Our target is a UVR domain-containing protein from Halobacteriales. The site we are looking at spans helical stretches and the short loop between them, and the binder is a nanobody.

Here is the target: MARDYPKEAPAGVPPEDRERARELQHELVVLKARLESATFDQQEAYRRAIRDRREELRSLVETDT

And here is the starting nanobody: QVQLVESGGGLVQPGGSLRLSCAASGSTSGILLIGWYRQAPGEQRESVASMTSGGKTSYADSVKGRFTISRDNAKNTVALQMNSLKPEDTAVYYCHAFALVGSVWDDYWGQGTQVTVSS

Predicted structure:
């Protein structure tokens, strides 16, 4: 059925960043699906995009690793 | 952490065959893409073949029809069947995985296995 789109930001994201965090989560879902169906030539670009979005999302979370 | 270990490299004559194997261990459930790269001395590492978690395969034009990537029943091992080998296939072959481990997507690499095609 239809893809779930997160309505809630990840835990630990300040209120001012929650809309951006939800956007990043959605983009990651889309990018993962694109990578799984990508031709060989497209794969590196999708991997980079996934890493960049995950890194930005992590930077919005206040909890240290 | 994902650990990748290649095996099956060696010396072979032109027109011969080799089968490379890559054993994956550690946090392997998050692997989205696994495959093979190769690097000849003084050259940049180049993509050879890949397989997605859904089983879709992709190949470099230079190896299409000669190389076949496959996954065995354990799903922790990926193989590269290399037929009709040419001297230009000489390189170190690396297993590669793109995986989510914890909350981080990253690339993981093996140590490499040497393939030499020479008469």
């Amino acid at each position: 059925m239809a893809r779930d789109y997160p309505k809630e930001a990840p835990a630990g994201v300040p209120p001012e960043d929650r809309e951006r965090a939800r956007e990043l989560q959605h983009e990651l879902v889309v990018l993962k699906a694109r990578l799984e169906s990508a031709t060989f030539d497209q794969q590196e670009a999708y991997r980079r995009a996934i890493r960049d979005r995950r890194e930005e999302l992590r930077s919005l979370v206040e909890t240290d690793t | 952490q994902v650990q990748l270990v290649e095996s099956g490299g060696g010396l072979v004559q032109p027109g011969g065959s080799l089968r490379l194997s890559c054993a994956a261990s550690g946090s392997t459930s998050g692997i989205l893409l696994i495959g093979w790269y190769r690097q000849a001395p003084g050259e940049q590492r180049e993509s050879v073949a890949s397989m997605t978690s859904g089983g879709k395969t992709s190949y470099a034009d230079s190896v299409k029809g000669r190389f076949t990537i496959s996954r065995d029943n354990a799903k922790n091992t990926v193989a590269l069947q290399m037929n009709s080998l040419k001297p230009e296939d000489t390189a170190v072959y690396y297993c590669h995985a793109f995986a989510l481990v914890g909350s981080v997507w990253d690339d993981y690499w093996g140590q490499g296995t040497q393939v030499t095609v020479s008469s």

Residues are numbered sequentially along each chain, not by an antibody scheme. Every structure and effect I describe comes from computation, and none has been checked by experiment.

On one side of its loop, the target offers Leu35 and the acidic Glu36. On the other come Phe40, Gln43 and Ile50, along with the positively charged Arg47, Arg51, Arg54 and Arg58. The nanobody's CDR2 sits near the loop, and its CDR3 lies along the arginines. Each round mutates the best design so far and is compared with it.

We begin with S50N and F98I. In CDR2, Ser50 touches the target's Phe40 and hydrogen bonds to its Gln43, while in CDR3, Phe98 rests against the target's Leu35, Arg47 and Ile50. The pair is predicted to be very harmful. No reliable binding arrangement emerges, and this round cannot tell us which mutation is responsible.

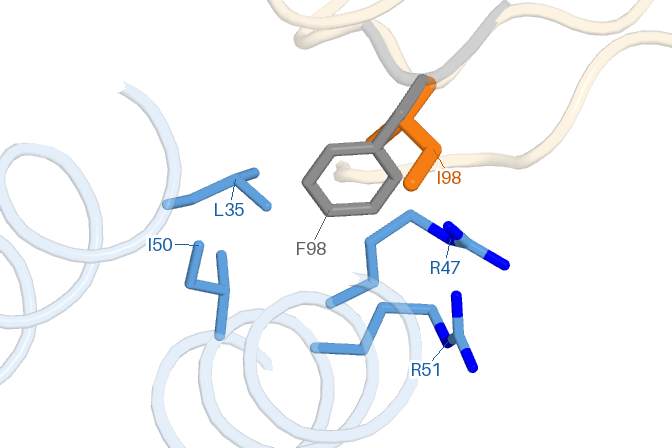
F98I is overlaid on the earlier pose, with the old side chain gray, the new one orange, and target Leu35, Arg47, Ile50 and Arg51 blue. The close-ups each come from a single predicted structure, whose polar contacts are dashed; some don't hold up in repeat predictions, and the text doesn't count them.

Round two makes G54S and K56H in CDR2. Gly54 has no stable contact, and Lys56 hydrogen bonds to the target's backbone at Ser37 and Ala38. This variant outperforms the start in silico, so we carry both mutations forward. The binder's Ser54 and neighboring Ser53 now hydrogen bond to the target's Glu36, while His56 only grazes the surface. Hydroxyls suit a carboxylate, which may explain the gain, though neither mutation is tested alone.

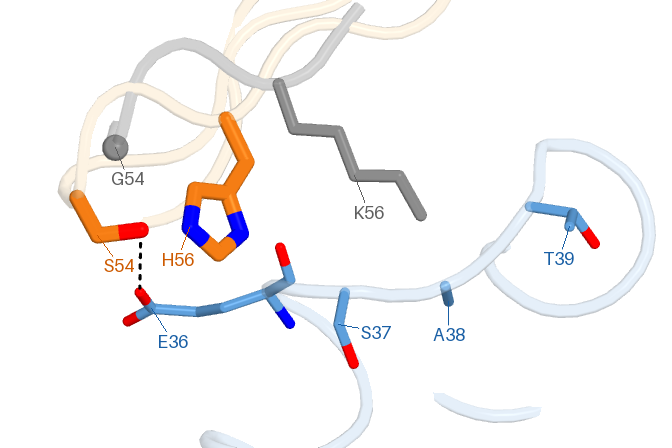
K56H and G54S appear beside target Glu36, Ser37, Ala38 and Thr39.

Next comes S103I in CDR3, where the serine's backbone hydrogen bonds to the target's Arg54. The mutation is expected to reduce affinity. Isoleucine keeps that bond and adds packing against the target's Arg54 and Arg58, so extra contact is not enough. Perhaps a greasy, branched side chain is a poor match for such charged surroundings.

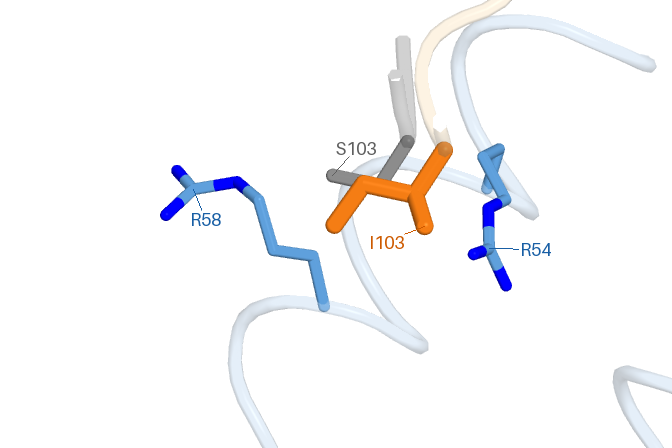
S103I is shown with target Arg54 and Arg58.

Round four combines H56K with S103L. His56 brushes the target's Glu36 and Ser37, and Ser103 has its backbone bond to the target's Arg54. The predicted effect is strongly negative, and the nanobody cannot be placed with confidence. Leucine may share isoleucine's difficulty, but the restored lysine could also contribute.

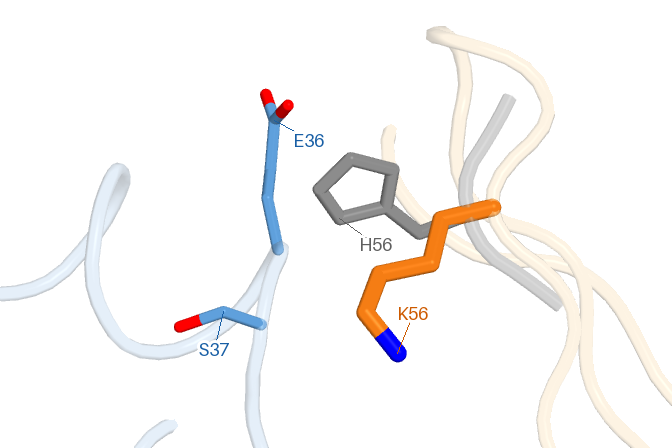
H56K is shown near target Glu36 and Ser37.

In round five, S54D replaces the serine that hydrogen bonds to the target's Glu36. The variant underperforms badly in silico. We have no dependable structure to inspect, but the likely trouble is that aspartate removes a hydrogen bond donor and sets one negative charge beside another.

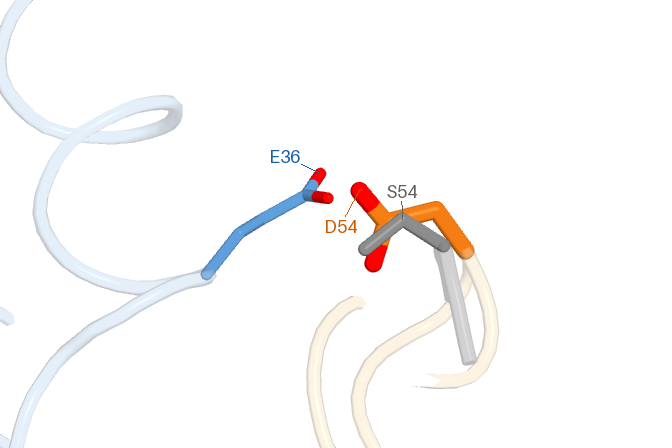
S54D is laid onto the earlier pose next to target Glu36.

Round six tries H56R and D107N. His56 lightly touches the target's Glu36 and Ser37, while Asp107 in CDR3 forms salt bridges with the target's Arg47 and Arg51. Together they are expected to reduce affinity sharply, and no convincing complex results. Removing the charge that faces those arginines is a plausible cause, although we cannot separate it from the change at 56.

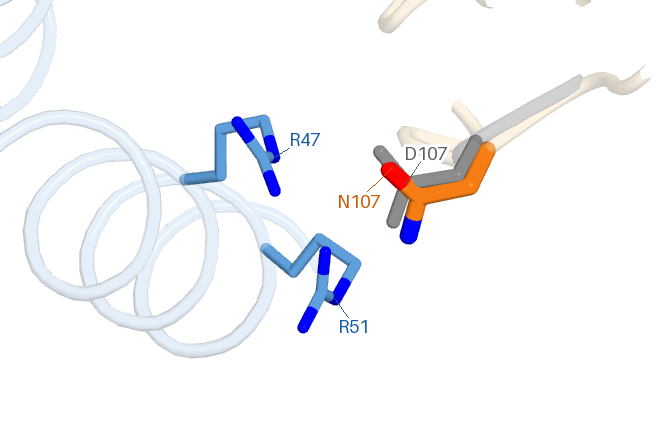
D107N is overlaid on the earlier pose with target Arg47 and Arg51.

Round seven is S58Q, at a CDR2 serine that lies against the target's Phe40. This is predicted to be helpful, and it joins the best design so far. Glutamine keeps that contact and hydrogen bonds to the backbone of the target's Ala38, probably because its longer side chain can reach the loop. Elsewhere, the binder's Ser103 gains a bond to target Arg58, while its Ser50 lets go of target Phe40 and its Ser53 of target Glu36.

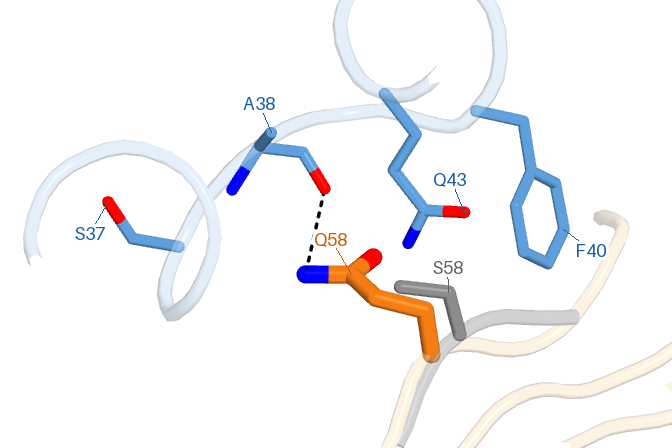
S58Q appears among target Ser37, Ala38, Phe40 and Gln43.

Now consider W105Q. This CDR3 tryptophan lies across the target's Lys32, Ile50, Arg51 and Arg54. The predicted effect is large and negative. Glutamine holds no lasting contact, and the backbone bond from the binder's Ser103 to target Arg54 disappears, with new contacts elsewhere failing to compensate. A broad ring seems well suited to covering the isoleucine and the long stems of those charged side chains.

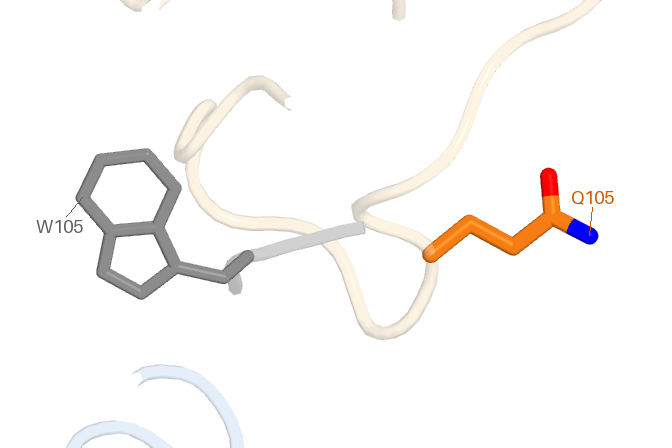
W105Q is shown with the old binder laid onto the new pose, and no target residue is near enough to draw.

Round nine pairs S54H with S103E. Ser54 hydrogen bonds to the target's Glu36, and Ser103 to the target's Arg54 and Arg58. The pair is predicted to be harmless but brings no real gain, so we keep the serines. Histidine still bonds to Glu36, which suggests that position 54 accepts other donors. Glutamate keeps the backbone bond to Arg54 but only leans on Arg58, without the salt bridge you might expect.

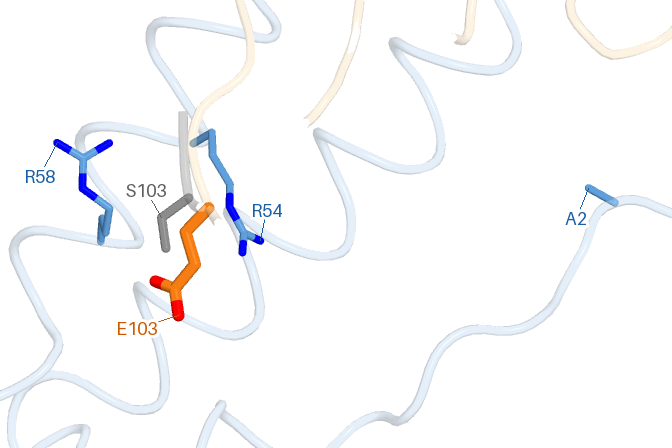
S103E is shown with target Ala2, Arg54 and Arg58.

Round ten brings T28I in CDR1 and S53K in CDR2, where neither residue currently has a steady partner. These mutations are expected to enhance affinity, and both are carried forward. Ile28 still makes no stable contact, but the backbones of the binder's Lys53 and Ser54 now hydrogen bond to the target's Glu36. The binder's Gln58 adds contact with target Thr39 and the backbone of Phe40, while its Ser103 loses target Arg58. CDR2 may be settling more snugly, though we cannot credit either mutation alone.

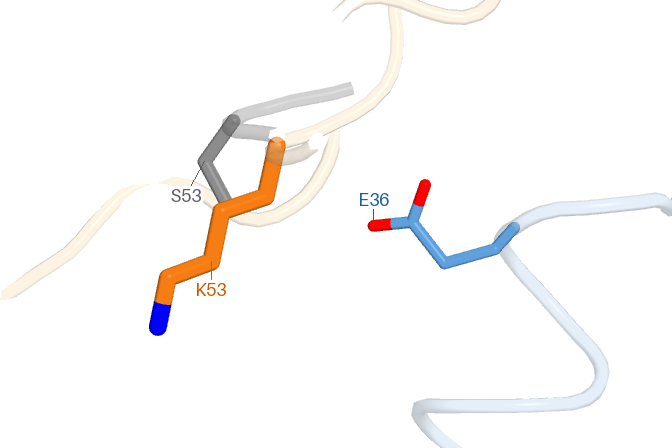
S53K appears beside target Glu36.

Round eleven turns to CDR3 with L100V and G102R. Leu100 just grazes the target's Arg54, and Gly102 the target's Arg58. In silico, the variant underperforms by a wide margin. Neither new residue makes a stable contact, so the contacts explain little. Losing a flexible glycine, or adding positive charge near the target's arginines, might be to blame.

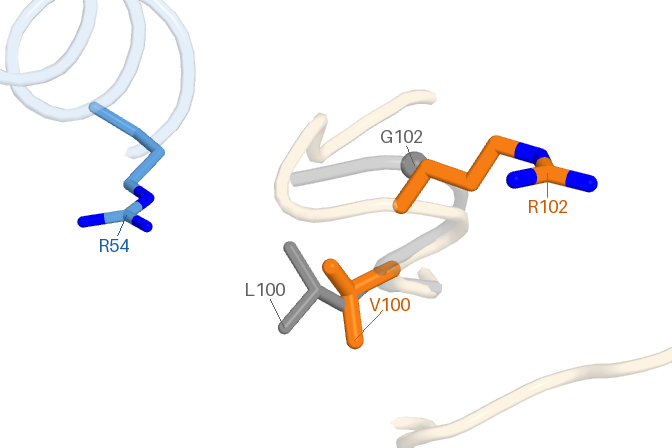
G102R and L100V are shown with target Arg54.

In round twelve we have K53I and D106P. The backbone of Lys53 bonds to the target's Glu36, and Asp106 in CDR3 forms a salt bridge with the target's Arg51. This combination is predicted to be very harmful. Isoleucine hardly reaches Glu36, and proline touches Arg51 with no charge to offer it. Polar interactions are lost at both ends of the site, and either loss could matter.

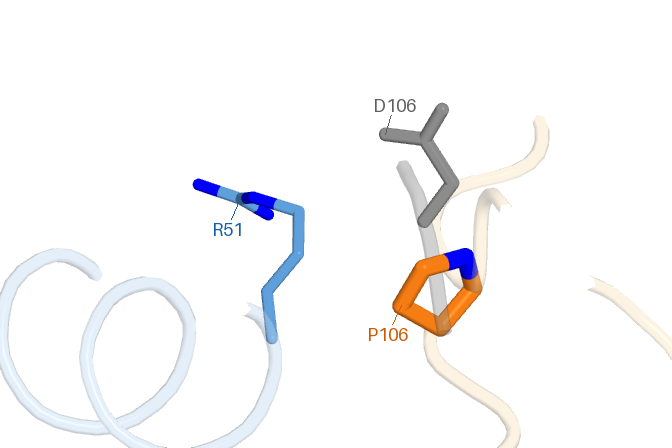
D106P appears next to target Arg51.

Round thirteen makes L33F and D106S. Leu33 in CDR1 nestles against the target's Leu35 and Gln43, and Asp106 pairs with the target's Arg51. The predicted effect is strongly negative, leaving the nanobody's position uncertain. Phenylalanine may be too bulky here, and serine cannot keep the salt bridge.

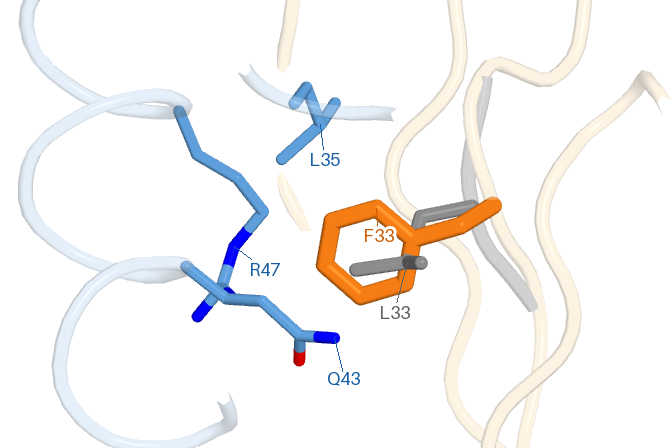
L33F is overlaid on the earlier pose with target Leu35, Gln43 and Arg47.

Round fourteen takes L33F with K53N, changing the leucine against target Leu35 and Gln43 and the lysine whose backbone bonds to target Glu36. The variant greatly underperforms in silico, with no trustworthy complex. Suspicion falls on the phenylalanine shared with the previous round, although it has not been isolated.

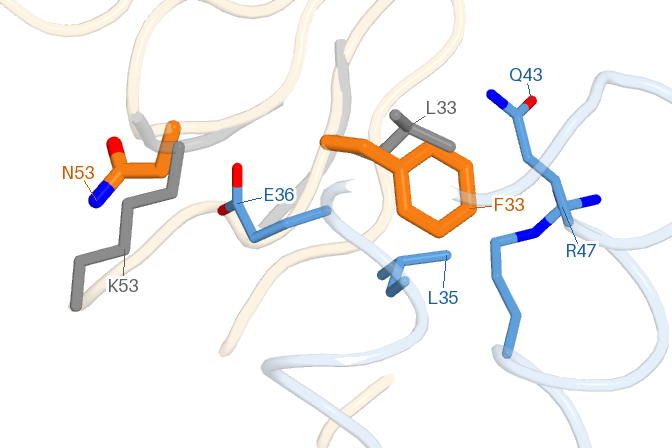
L33F and K53N are laid onto the earlier pose near target Leu35, Glu36, Gln43 and Arg47.

Round fifteen is F98I alone, at a ring that now rests on the target's Arg47 and Ile50. It is expected to reduce affinity severely, and no clear binding arrangement emerges. So this mutation from round one can do damage without a partner. A shorter, branched side chain probably cannot replace the flat face of the ring.

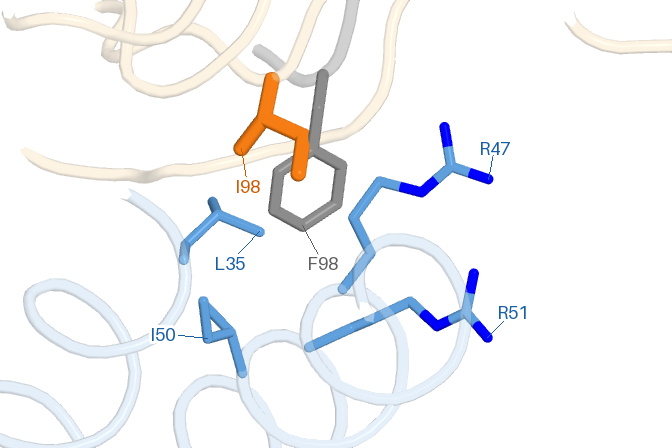
F98I is shown among target Leu35, Arg47, Ile50 and Arg51.

Round sixteen tries S50H and F98Y. Ser50 hydrogen bonds to the target's Gln43, and Phe98 contacts the target's Arg47 and Ile50. The pair is predicted to be highly harmful, and the complex is too uncertain to read. Tyrosine keeps the ring, but its hydroxyl may not fit, or histidine may crowd the space that serine occupied.

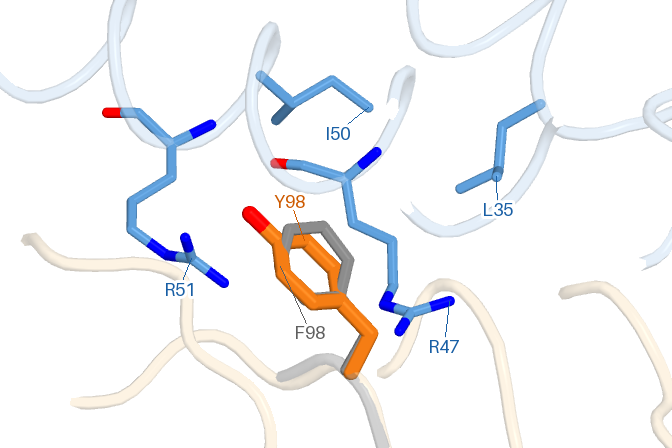
F98Y is overlaid on the earlier pose with target Leu35, Arg47, Ile50 and Arg51.

Round seventeen combines K53N and Q58Y. Lys53 has its backbone bond to target Glu36, while Gln58 bonds to the target's backbone at Ala38 and Phe40 and touches its Thr39. The predicted effect is negative. Asparagine preserves the bond at 53, and tyrosine lies against the target's Ser37, Ala38 and Phe40 but bonds to the backbone of Glu36 instead. Glutamine's amide may match the loop better, though losing the lysine's charge could also count.

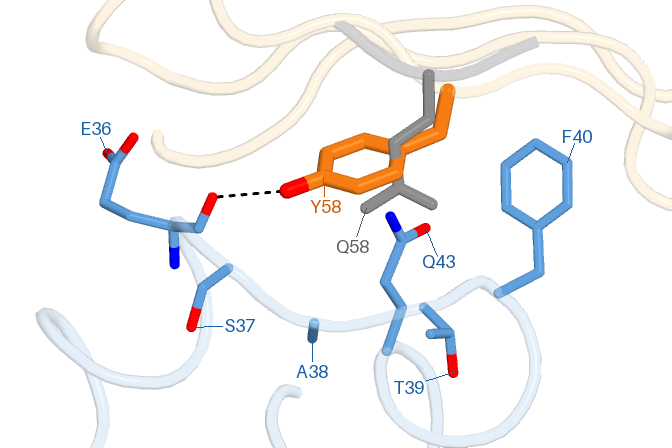
Q58Y appears with target Glu36 through Phe40, and Gln43.

In round eighteen, F98M replaces the ring lying on the target's Arg47 and Ile50. This variant underperforms heavily in silico. Methionine touches both of those residues, so the contacts alone do not explain it. Taken with isoleucine, it suggests that being hydrophobic is insufficient here and that a rigid aromatic shape matters.

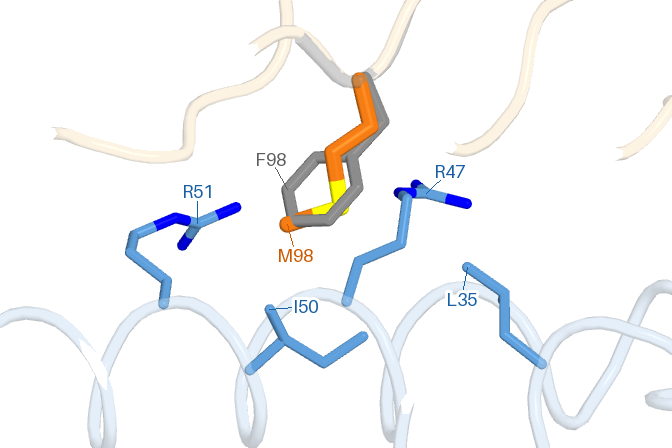
F98M is shown among target Leu35, Arg47, Ile50 and Arg51.

Round nineteen makes T52Y and S54Y, at two small CDR2 residues that both hydrogen bond to the target's Glu36. They are expected to reduce affinity greatly, and the nanobody finds no reliable placement. Histidine was tolerated at 54 in round nine, so size there may not be the whole story. Crowding at 52, or from both rings together, is a reasonable guess.

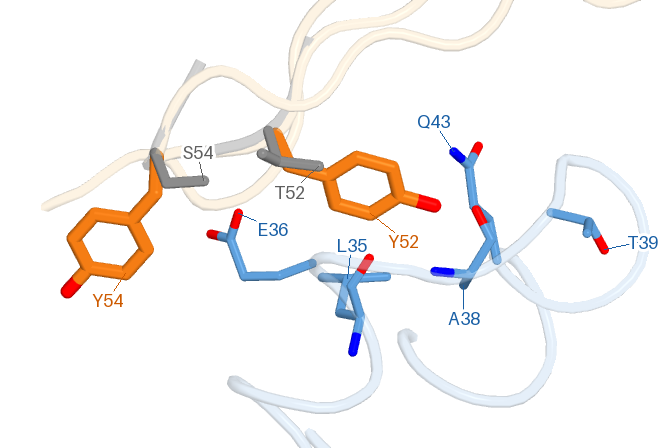
T52Y and S54Y are laid onto the earlier pose near target Leu35, Glu36, Ala38, Thr39 and Gln43.

The best design overall is therefore the one from round ten, carrying T28I, S53K, G54S, K56H and S58Q. It far outperforms the start in silico, and its interface is predicted with confidence.

Here is its sequence: QVQLVESGGGLVQPGGSLRLSCAASGSISGILLIGWYRQAPGEQRESVASMTKSGHTQYADSVKGRFTISRDNAKNTVALQMNSLKPEDTAVYYCHAFALVGSVWDDYWGQGTQVTVSS

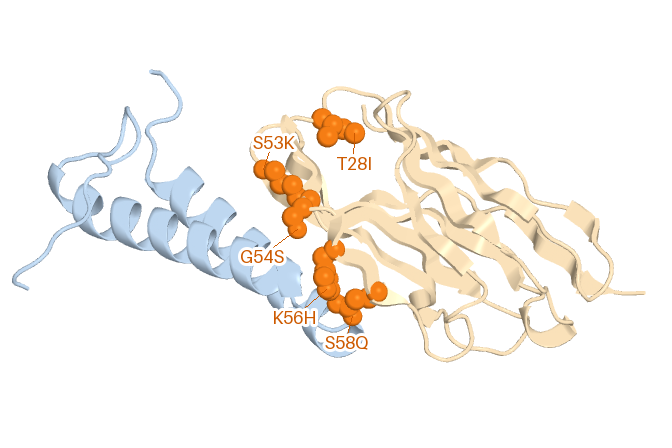
The whole final complex shows the target in pale blue and the binder in pale orange, with side chains that differ from the start as orange spheres.

So what does this target want? Around its Glu36, the predictions favor hydrogen bond donors from CDR2: the side chains of Thr52 and Ser54, and the backbone at 53 and 54. They favor glutamine at binder position 58 to reach the target's loop backbone and Phe40, and they retain the small Ser50 and the aliphatic Leu33 beside the target's Gln43.

Along the target's arginine-rich helix, the predictions favor the CDR3 we started with. Its aromatic Phe98 and Trp105 cover the target's Ile50 and nearby arginines, and its acidic Asp106 and Asp107 balance the target's Arg51 and Arg47.

On the binder, they argue most clearly against a negative charge at 54, isoleucine at 103, and losing the ring at 98 or 105. With less certainty, because those mutations came in pairs, they also discourage extra bulk at 33, 50 or 52, changes at 100 and 102, and removing either aspartate.